# Nanobody side chains at the surface of a thioredoxin

The target was thioredoxin from Rhodopirellula: MEEDKPLMVVVGAPWCPACETLKKTTIANMQNSGELDGVSVALVDRDAEPELAKTLMENEKMIPQIILYSKTEDGRWSRRKLTGYQPVQPVRSLIKRVTATLGRG

The starting nanobody, numbered sequentially like the target, was: QVQLQESGGGLVQAGDSLRLSCAASGRTSSIILIGWFRQAPGKEREFVAGILWIGGSTHYADFVKGRFTISRDNVKNTVYLQMNSLKPEDTAVYYCAAVALRPGGKLERLIYYWGQGTQVTVSS

The two are predicted to dock like this:
Amino acid sequence: MEEDKPLMVVVGAPWCPACETLKKTTIANMQNSGELDGVSVALVDRDAEPELAKTLMENEKMIPQIILYSKTEDGRWSRRKLTGYQPVQPVRSLIKRVTATLGRG
Amino acid sequence: QVQLQESGGGLVQAGDSLRLSCAASGRTSSIILIGWFRQAPGKEREFVAGILWIGGSTHYADFVKGRFTISRDNVKNTVYLQMNSLKPEDTAVYYCAAVALRPGGKLERLIYYWGQGTQVTVSS
């Protein structure tokens, strides 16, 4: 992962139908279309990685979660999150907010 | 590949403090989280504390909350565990672990790297 590249973490579980649908439709479609080429994407299984998942999820326990980390111009990381199943449009908008926040100039 | 080296362990008395260090090298840009685990003789390894490499969010096991603080020096790629008010039951080998993105493929997968461990012994 490049240090300035945004990181999208998808937290879910294999027994979670909404999580599997998110991975197999929304995430897969965006991956195939190239929309995620500028973003590092990691899939986290809450049960296989419980301590990582707890750190990422903070106080929210609902899955799936899509958590997007990006580095702002001042060197700090911002965190934005979507909870529950998401179609492409909200995820696309989340990515655009992060790239727009980094600015074009 | 990520390599981790722990340091700072030792023998202390109950109530003392210790600061453990975990220096990361290699593909450190792939690290998502560094955490500390501990293992006492005859017991299973258990989570102590973790810090996200990105963003700095922390998580602590309930049994050590309030006594231990995890932190990171972004320049040195080093994570610290400040251990205060140590008790004999804190005696264990403390391991640093990194969760990192495996490069390649369409979706990145996670892998774990472990240090060799550093002994902490707390006498009463």

All structures and effects here came from computational prediction rather than measurement, and real binding may differ.

## The acidic patch and its surroundings

The first variant swapped tyrosine 112 to arginine in CDR3 and was predicted to bind more tightly. Tyrosine had hydrogen-bonded to target Glu49, whereas arginine formed salt bridges with target Glu49 and Glu51. Matching this patch's negative charge probably explained the gain, and the variant became the current lead.

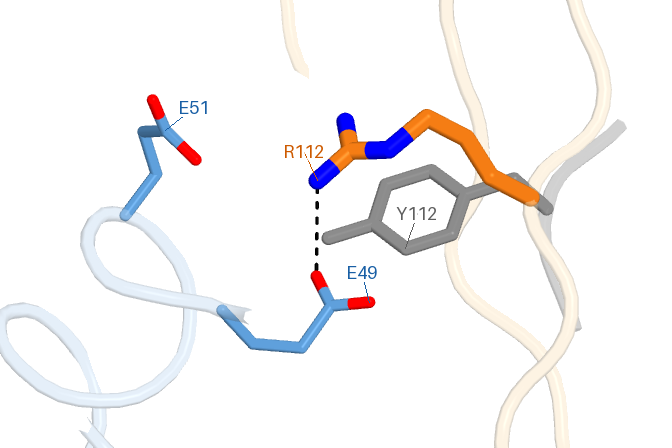
Tyrosine 112 to arginine near target Glu49 and Glu51, with the old side chain gray, the new one orange and target residues blue. In every panel, a dashed line is a polar contact in that particular model; the text follows the consensus of the predictions, so the two can differ.

Swapping isoleucine 54 to leucine in CDR2 and leucine 110 to asparagine in CDR3 was predicted to diminish binding sharply. Leu54 lost contact with target Tyr69, while Asn110 traded packing against target Val44 and Glu49 for a hydrogen bond to the target backbone. That bond may not have repaid the lost nonpolar contact.

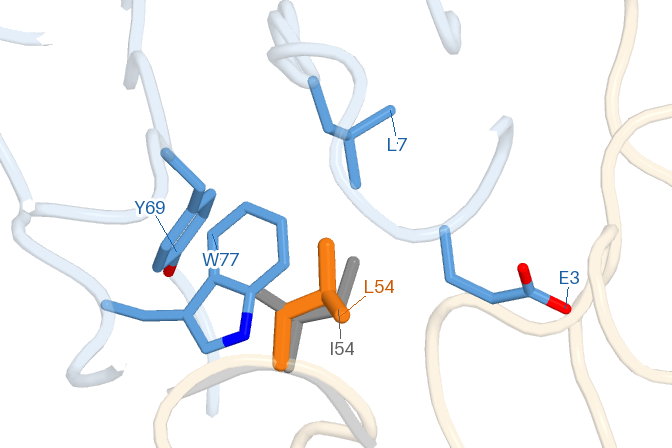
Isoleucine 54 to leucine near target Leu7, Tyr69 and Trp77.

A variant combining glycine 55 to alanine, serine 57 to glycine and leucine 110 to glutamate was predicted to bind far more weakly. In CDR2, Ala55 reached target Tyr69, but Gly57 gave up a hydrogen bond to target Glu58. Glu110 put negative charge beside target Glu49, a likely repulsion, and the binder's Arg112 lost its bridge to target Glu51.

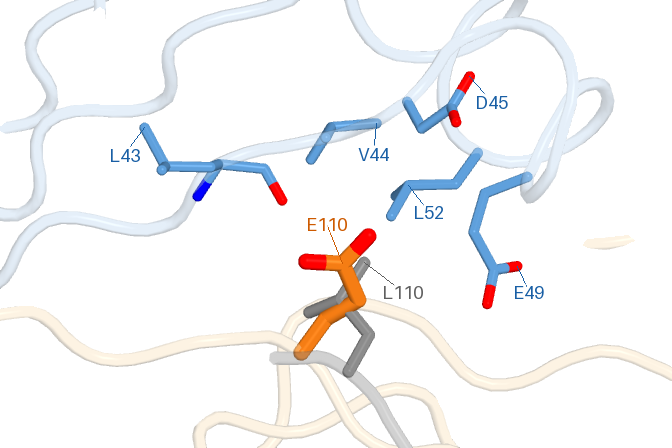
Leucine 110 to glutamate near target Val44, Asp45 and Glu49.

Weaker binding was predicted for serine 57 to tyrosine, threonine 58 to alanine, leucine 101 to tyrosine and lysine 106 to leucine together. Tyr57 lay against target Glu58 without serine's hydrogen bond, and Tyr101 in CDR3 moved from target Ala42 to Met1 and Leu7. The whole binder shifted and its Arg112 stopped pairing with target Glu51, so no single swap could be blamed.

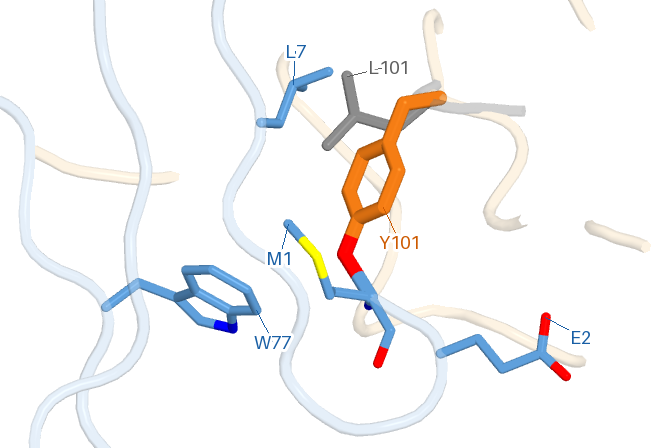
Leucine 101 to tyrosine near target Met1 and Leu7, with the old binder overlaid on the new pose.

## The exposed strand and neighboring helix

Changing isoleucine 32 to tyrosine in CDR1 and glutamate 108 to arginine in CDR3 was predicted to diminish binding greatly. Tyr32 reached target Leu7, but Arg108 lost glutamate's backbone hydrogen bonding with target Val41. Backbone pairing holds a loop against a strand edge, so its loss may have loosened CDR3.

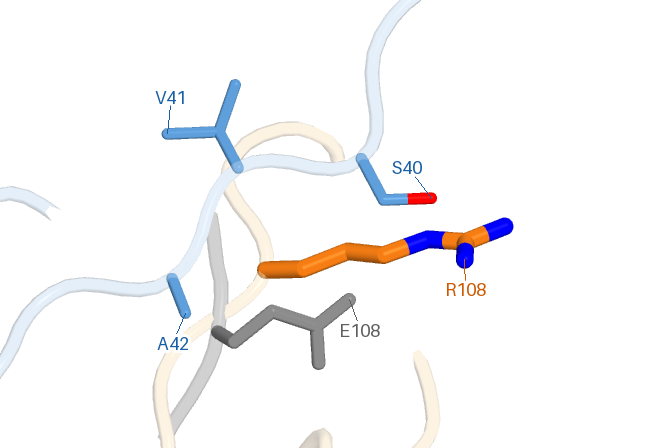
Glutamate 108 to arginine beside target Ser40, Val41 and Ala42.

Isoleucine 32 to leucine, paired with valine 99 to tryptophan in CDR3, was predicted to boost binding. Both old side chains had only grazed the target, whereas both new ones rested against its Leu52. Trp99 also covered target Glu51 and hydrogen-bonded to Glu49, as suits a broad ring bearing an NH donor. The pair was carried into the current lead.

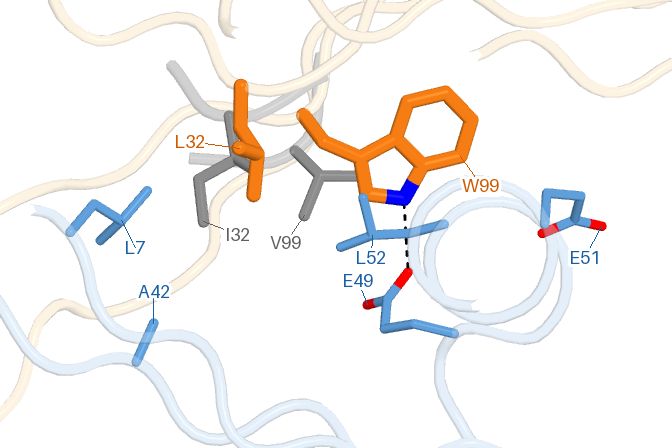
Valine 99 to tryptophan and isoleucine 32 to leucine around target Glu49, Glu51 and Leu52.

Leucine 32 to tyrosine, glycine 55 to lysine and leucine 110 to proline together gave much weaker predicted binding. Tyr32 spread onto target Leu7 and Ala42, and Lys55 onto target Tyr69, Trp77 and Arg79, while Pro110 made only glancing contact. The binder's Leu52 came away from target Thr55 and Leu56, suggesting that added bulk displaced existing packing.

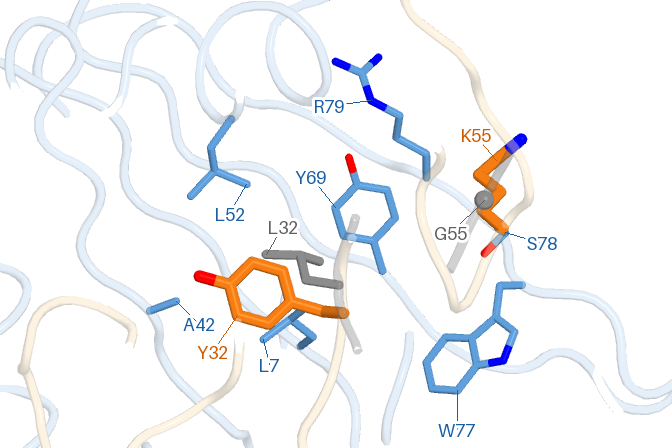
Leucine 32 to tyrosine and glycine 55 to lysine near target Leu7, Leu52, Tyr69 and Trp77.

The variant with isoleucine 54 to proline, glutamate 108 to tyrosine and leucine 110 to proline was predicted to bind more tightly. Pro54 stayed against target Tyr69 and Trp77, and Pro110 now settled onto target Val44 and Leu52. Tyr108 lost a hydrogen bond to target Ser40 but extended the backbone pairing from target Val41 to Leu43. Longer pairing and proline-stiffened loops may both have helped, and all three swaps entered the current lead.

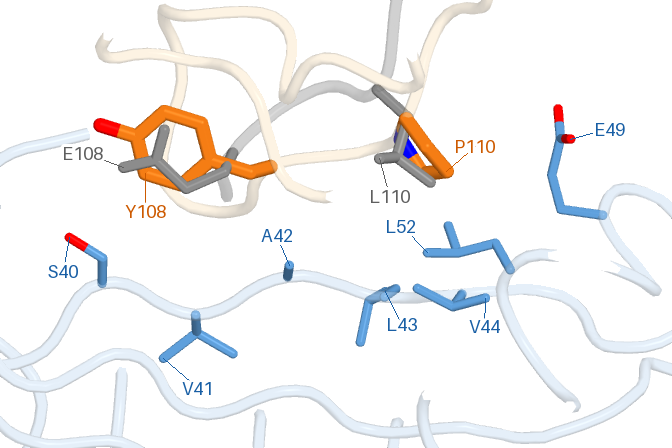
Glutamate 108 to tyrosine and leucine 110 to proline along target Ser40 to Val44.

## The helix face and aromatic patch

Swapping leucine 33 to alanine in CDR1, proline 54 to isoleucine and tryptophan 99 to proline was predicted to diminish binding. Ile54 added contact with target Leu7, but Ala33 largely withdrew from target Leu52 and Thr55, and Pro99 left target Glu49 and Glu51. The smaller side chains probably left the helix poorly covered.

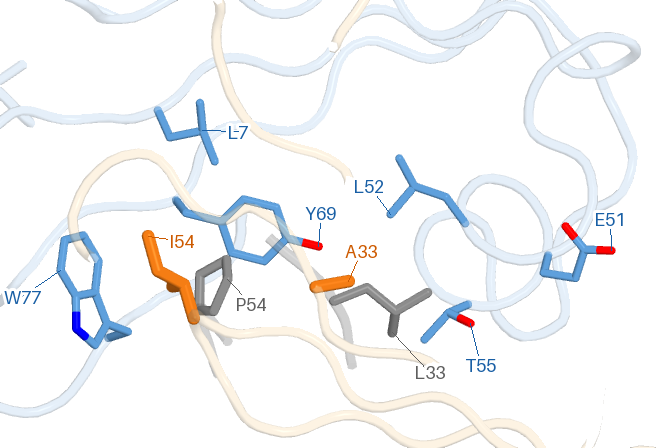
Proline 54 to isoleucine and leucine 33 to alanine near target Leu52, Thr55, Tyr69 and Trp77.

With serine 30 to threonine in CDR1 and leucine 52 to phenylalanine in CDR2, the nanobody was predicted to bind more weakly. Thr30 still just brushed target Met1, and Phe52 kept leucine's partners, target Thr55, Leu56 and Tyr69. Apart from a lost hydrogen bond between binder Ser57 and target Glu58, the contacts offered little explanation.

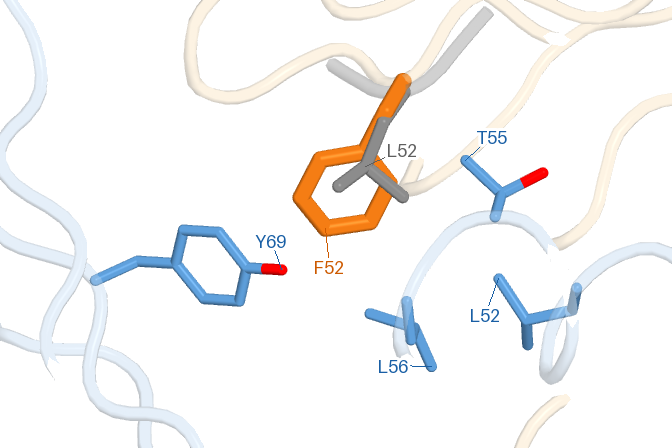
Leucine 52 to phenylalanine near target Thr55, Leu56 and Tyr69.

A large drop in binding was predicted for glycine 55 to tyrosine, lysine 106 to leucine and arginine 112 to tyrosine. Tyr55 lay against target Tyr69 and Trp77, and Leu106 against target Gln31, but Tyr112 made no lasting contact. Losing the salt bridges to target Glu49 and Glu51 was a likely cost, given the earlier result for arginine alone.

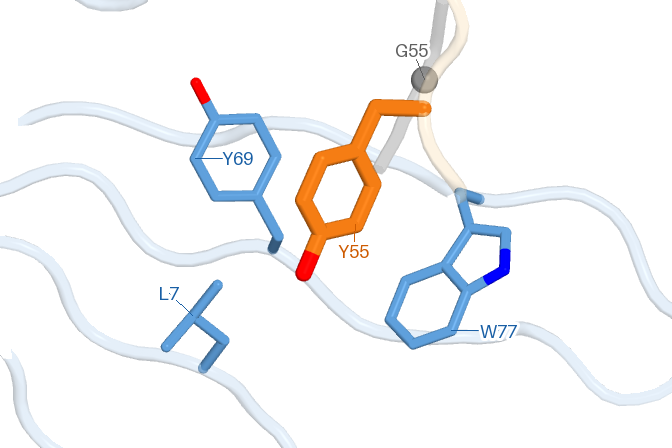
Glycine 55 to tyrosine near target Tyr69 and Trp77.

Leucine 33 to valine with glycine 55 to aspartate was predicted to diminish binding. Val33 kept contact with target Leu52 and Thr55, while Asp55 only skimmed the target's aromatic patch. The binder's Leu52 again left target Thr55 and Leu56, hinting that CDR2 sat differently.

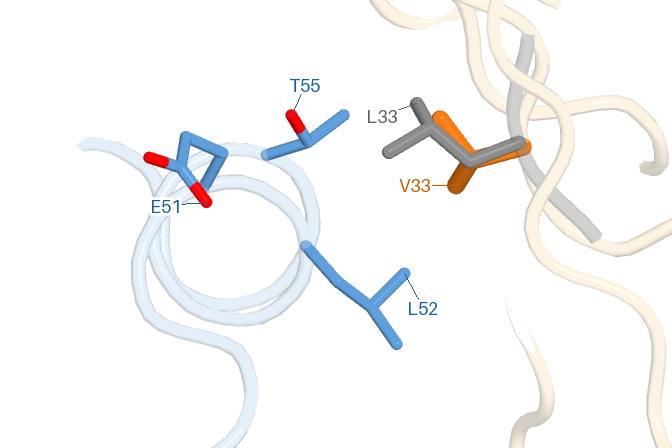
Leucine 33 to valine near target Leu52 and Thr55.

The variant carrying leucine 52 to histidine, glycine 55 to proline, serine 57 to alanine and tryptophan 99 to isoleucine was predicted to bind far more weakly. His52 brought a polar ring to leucine's largely nonpolar site, and Pro55 touched target Tyr69. Ala57 and Ile99 lacked the side-chain donors that had bonded to target Glu58 and Glu49, respectively. Any of these changes could have contributed.

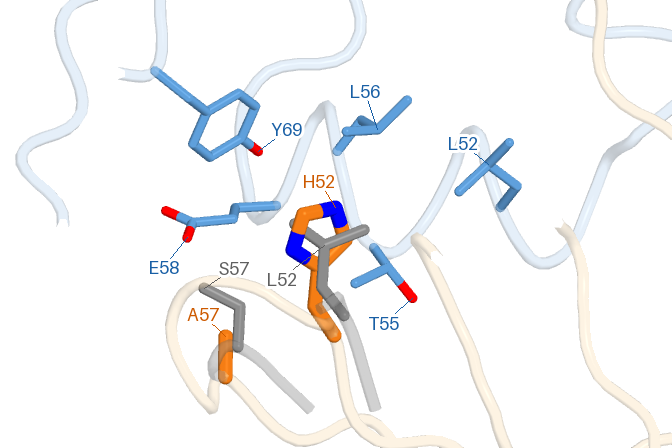
Leucine 52 to histidine and serine 57 to alanine near target Thr55, Leu56, Glu58 and Tyr69.

Serine 29 to methionine in CDR1, leucine 52 to phenylalanine and proline 54 to aspartate were together predicted to diminish binding severely. Met29 reached target Glu3, but Phe52 lost target Thr55. Asp54 put a carboxylate against target Tyr69 and Trp77, where shedding its water was probably costly.

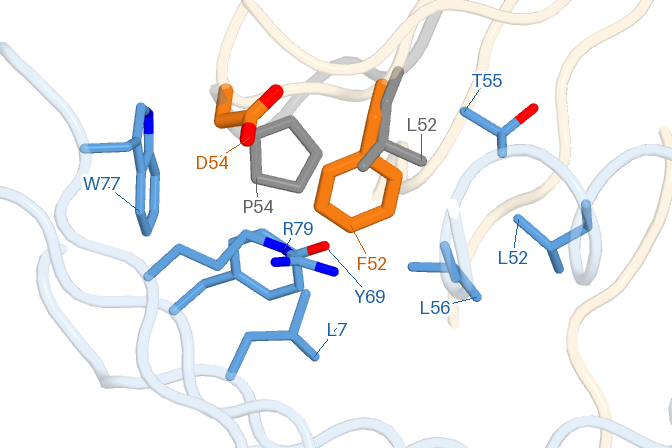
Leucine 52 to phenylalanine and proline 54 to aspartate near target Leu56, Tyr69 and Trp77.

## The strand and its flanking surfaces

Tighter binding was predicted for serine 57 to glycine plus glycine 104 to isoleucine, leucine 107 to tyrosine and arginine 109 to glutamate in CDR3. Gly57 gave up the hydrogen bond to target Glu58, and Ile104 made no lasting contact. Tyr107 added target Ile27 to leucine's partners, Gln31, Val41 and Leu43. Replacing Arg109 removed a positive charge near target Lys23, plausibly relieving repulsion. This variant became the current lead.

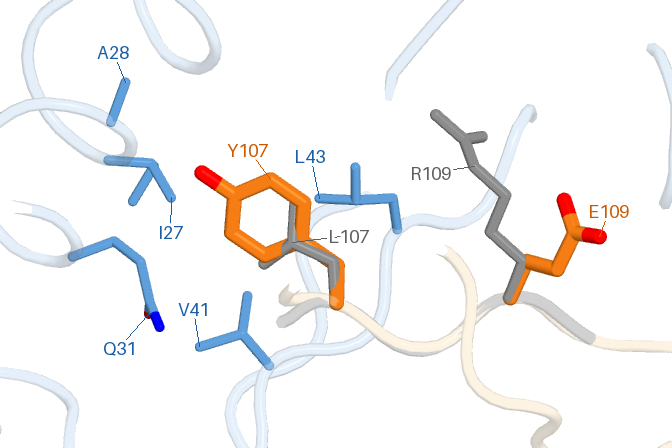
Leucine 107 to tyrosine and arginine 109 to glutamate near target Ile27, Gln31 and Leu43.

On its own, leucine 32 to serine was predicted to diminish binding greatly. The small polar side chain lost contact with target Leu52, which suggested that nonpolar packing here was important.

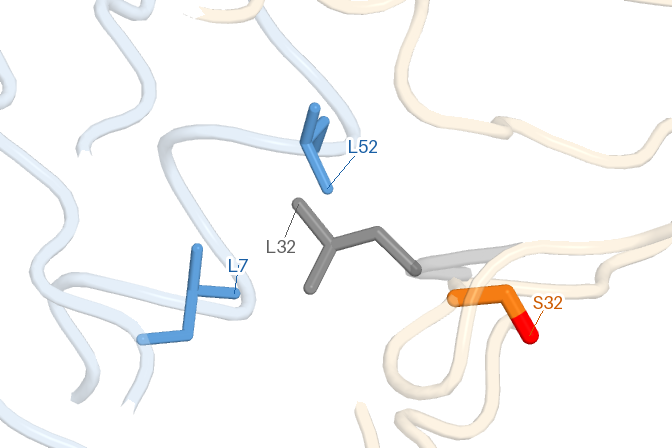
Leucine 32 to serine near target Leu7 and Leu52.

Proline 54 to tyrosine combined with tyrosine 108 to isoleucine was predicted to bind much more weakly. Tyr54 extended to target Met1 and Leu7, while Ile108 kept the backbone pairing but no longer packed against target Val41. That loss, or a less rigid CDR2, may have mattered, though the contacts did not fully explain the large drop.

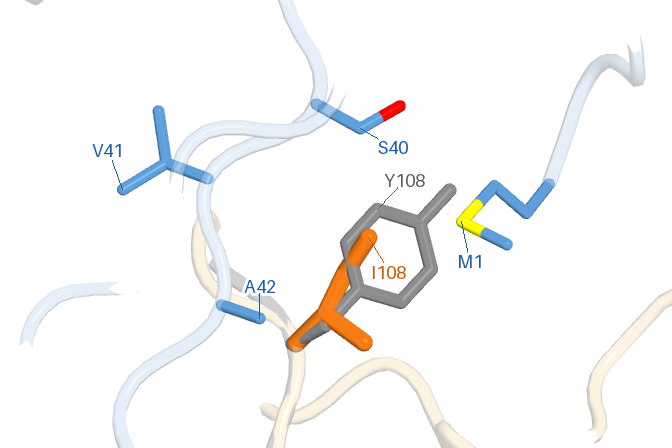
Tyrosine 108 to isoleucine beside target Ser40, Val41 and Ala42.

Returning tyrosine 107 to leucine left predicted binding about the same, and the current lead kept tyrosine. Leucine lost target Ile27 but retained Gln31, Val41 and Leu43. The earlier gain therefore probably owed more to the accompanying swaps at binder positions 57, 104 or 109.

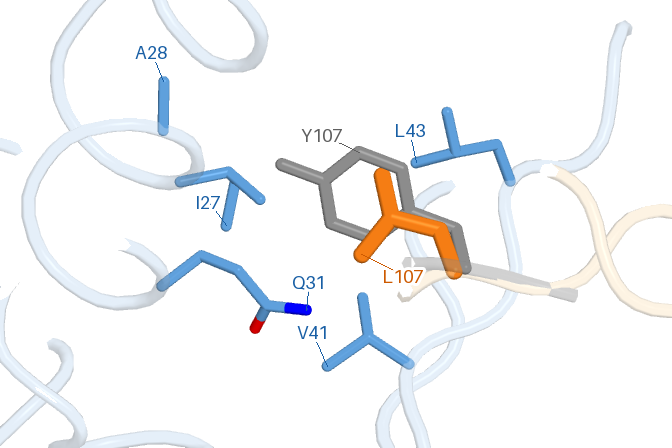
Tyrosine 107 to leucine near target Ile27, Gln31, Val41 and Leu43.

Swapping serine 29 to valine, leucine 32 to phenylalanine and tryptophan 99 to phenylalanine was predicted to diminish binding sharply. Val29 stayed peripheral, and Phe32 spread onto target Leu7, Val9 and Leu56. Phe99 lost both the hydrogen bond to target Glu49 and contact with Glu51, which the wider packing at position 32 apparently could not offset.

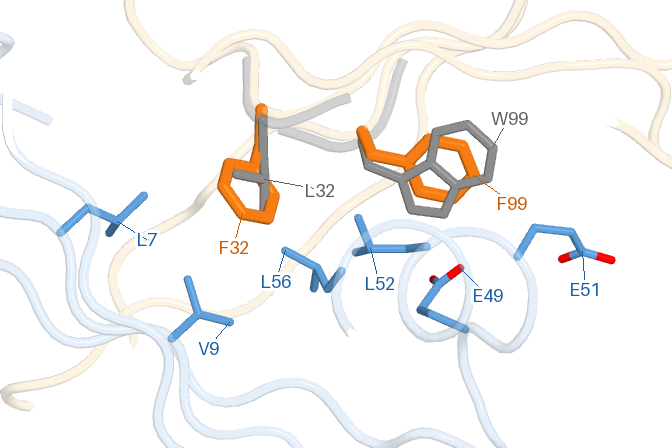
Leucine 32 to phenylalanine and tryptophan 99 to phenylalanine around target Leu7, Glu49, Glu51 and Leu52.

## What this thioredoxin wants from a binder

The best design overall was the lead that introduced Gly57, Ile104, Tyr107 and Glu109. It had a confidently modelled interface and was predicted to bind far more tightly than the starting nanobody.

Its sequence was: QVQLQESGGGLVQAGDSLRLSCAASGRTSSILLIGWFRQAPGKEREFVAGILWPGGGTHYADFVKGRFTISRDNVKNTVYLQMNSLKPEDTAVYYCAAWALRPIGKYYEPIRYWGQGTQVTVSS

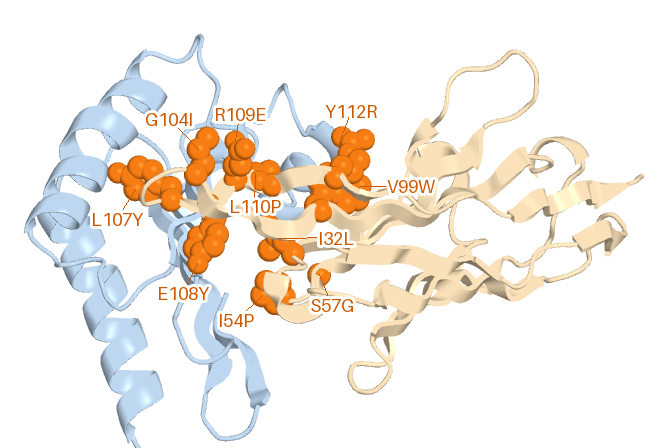
The final complex, with the target pale blue, the binder pale orange and side chains differing from the start as orange spheres.

At the target's Glu49 and Glu51, the predictions favored arginine at binder position 112 for salt bridges and tryptophan at 99 for packing and hydrogen bonding. On the adjoining helix face, around target Leu52, Thr55 and Leu56, they favored leucines at binder positions 32, 33 and 52. Against target Tyr69 and Trp77, they favored compact proline at binder position 54.

Along the target's Ser40 to Val44 strand, the preferred binder had Tyr108 pairing backbone to backbone and Pro110 packing beside it. Either leucine or tyrosine served at position 107.

The predictions argued against serine at binder position 32 and, less directly, against like charges near target Glu49 or Lys23. Variants that put an aromatic ring at binder position 32 or 52, shrank Leu33, or replaced Gly55 or Trp99 all fared worse, although each carried other swaps too. Overall, the predictions favored matched charge and well-fitted nonpolar side chains over simply touching more of the target.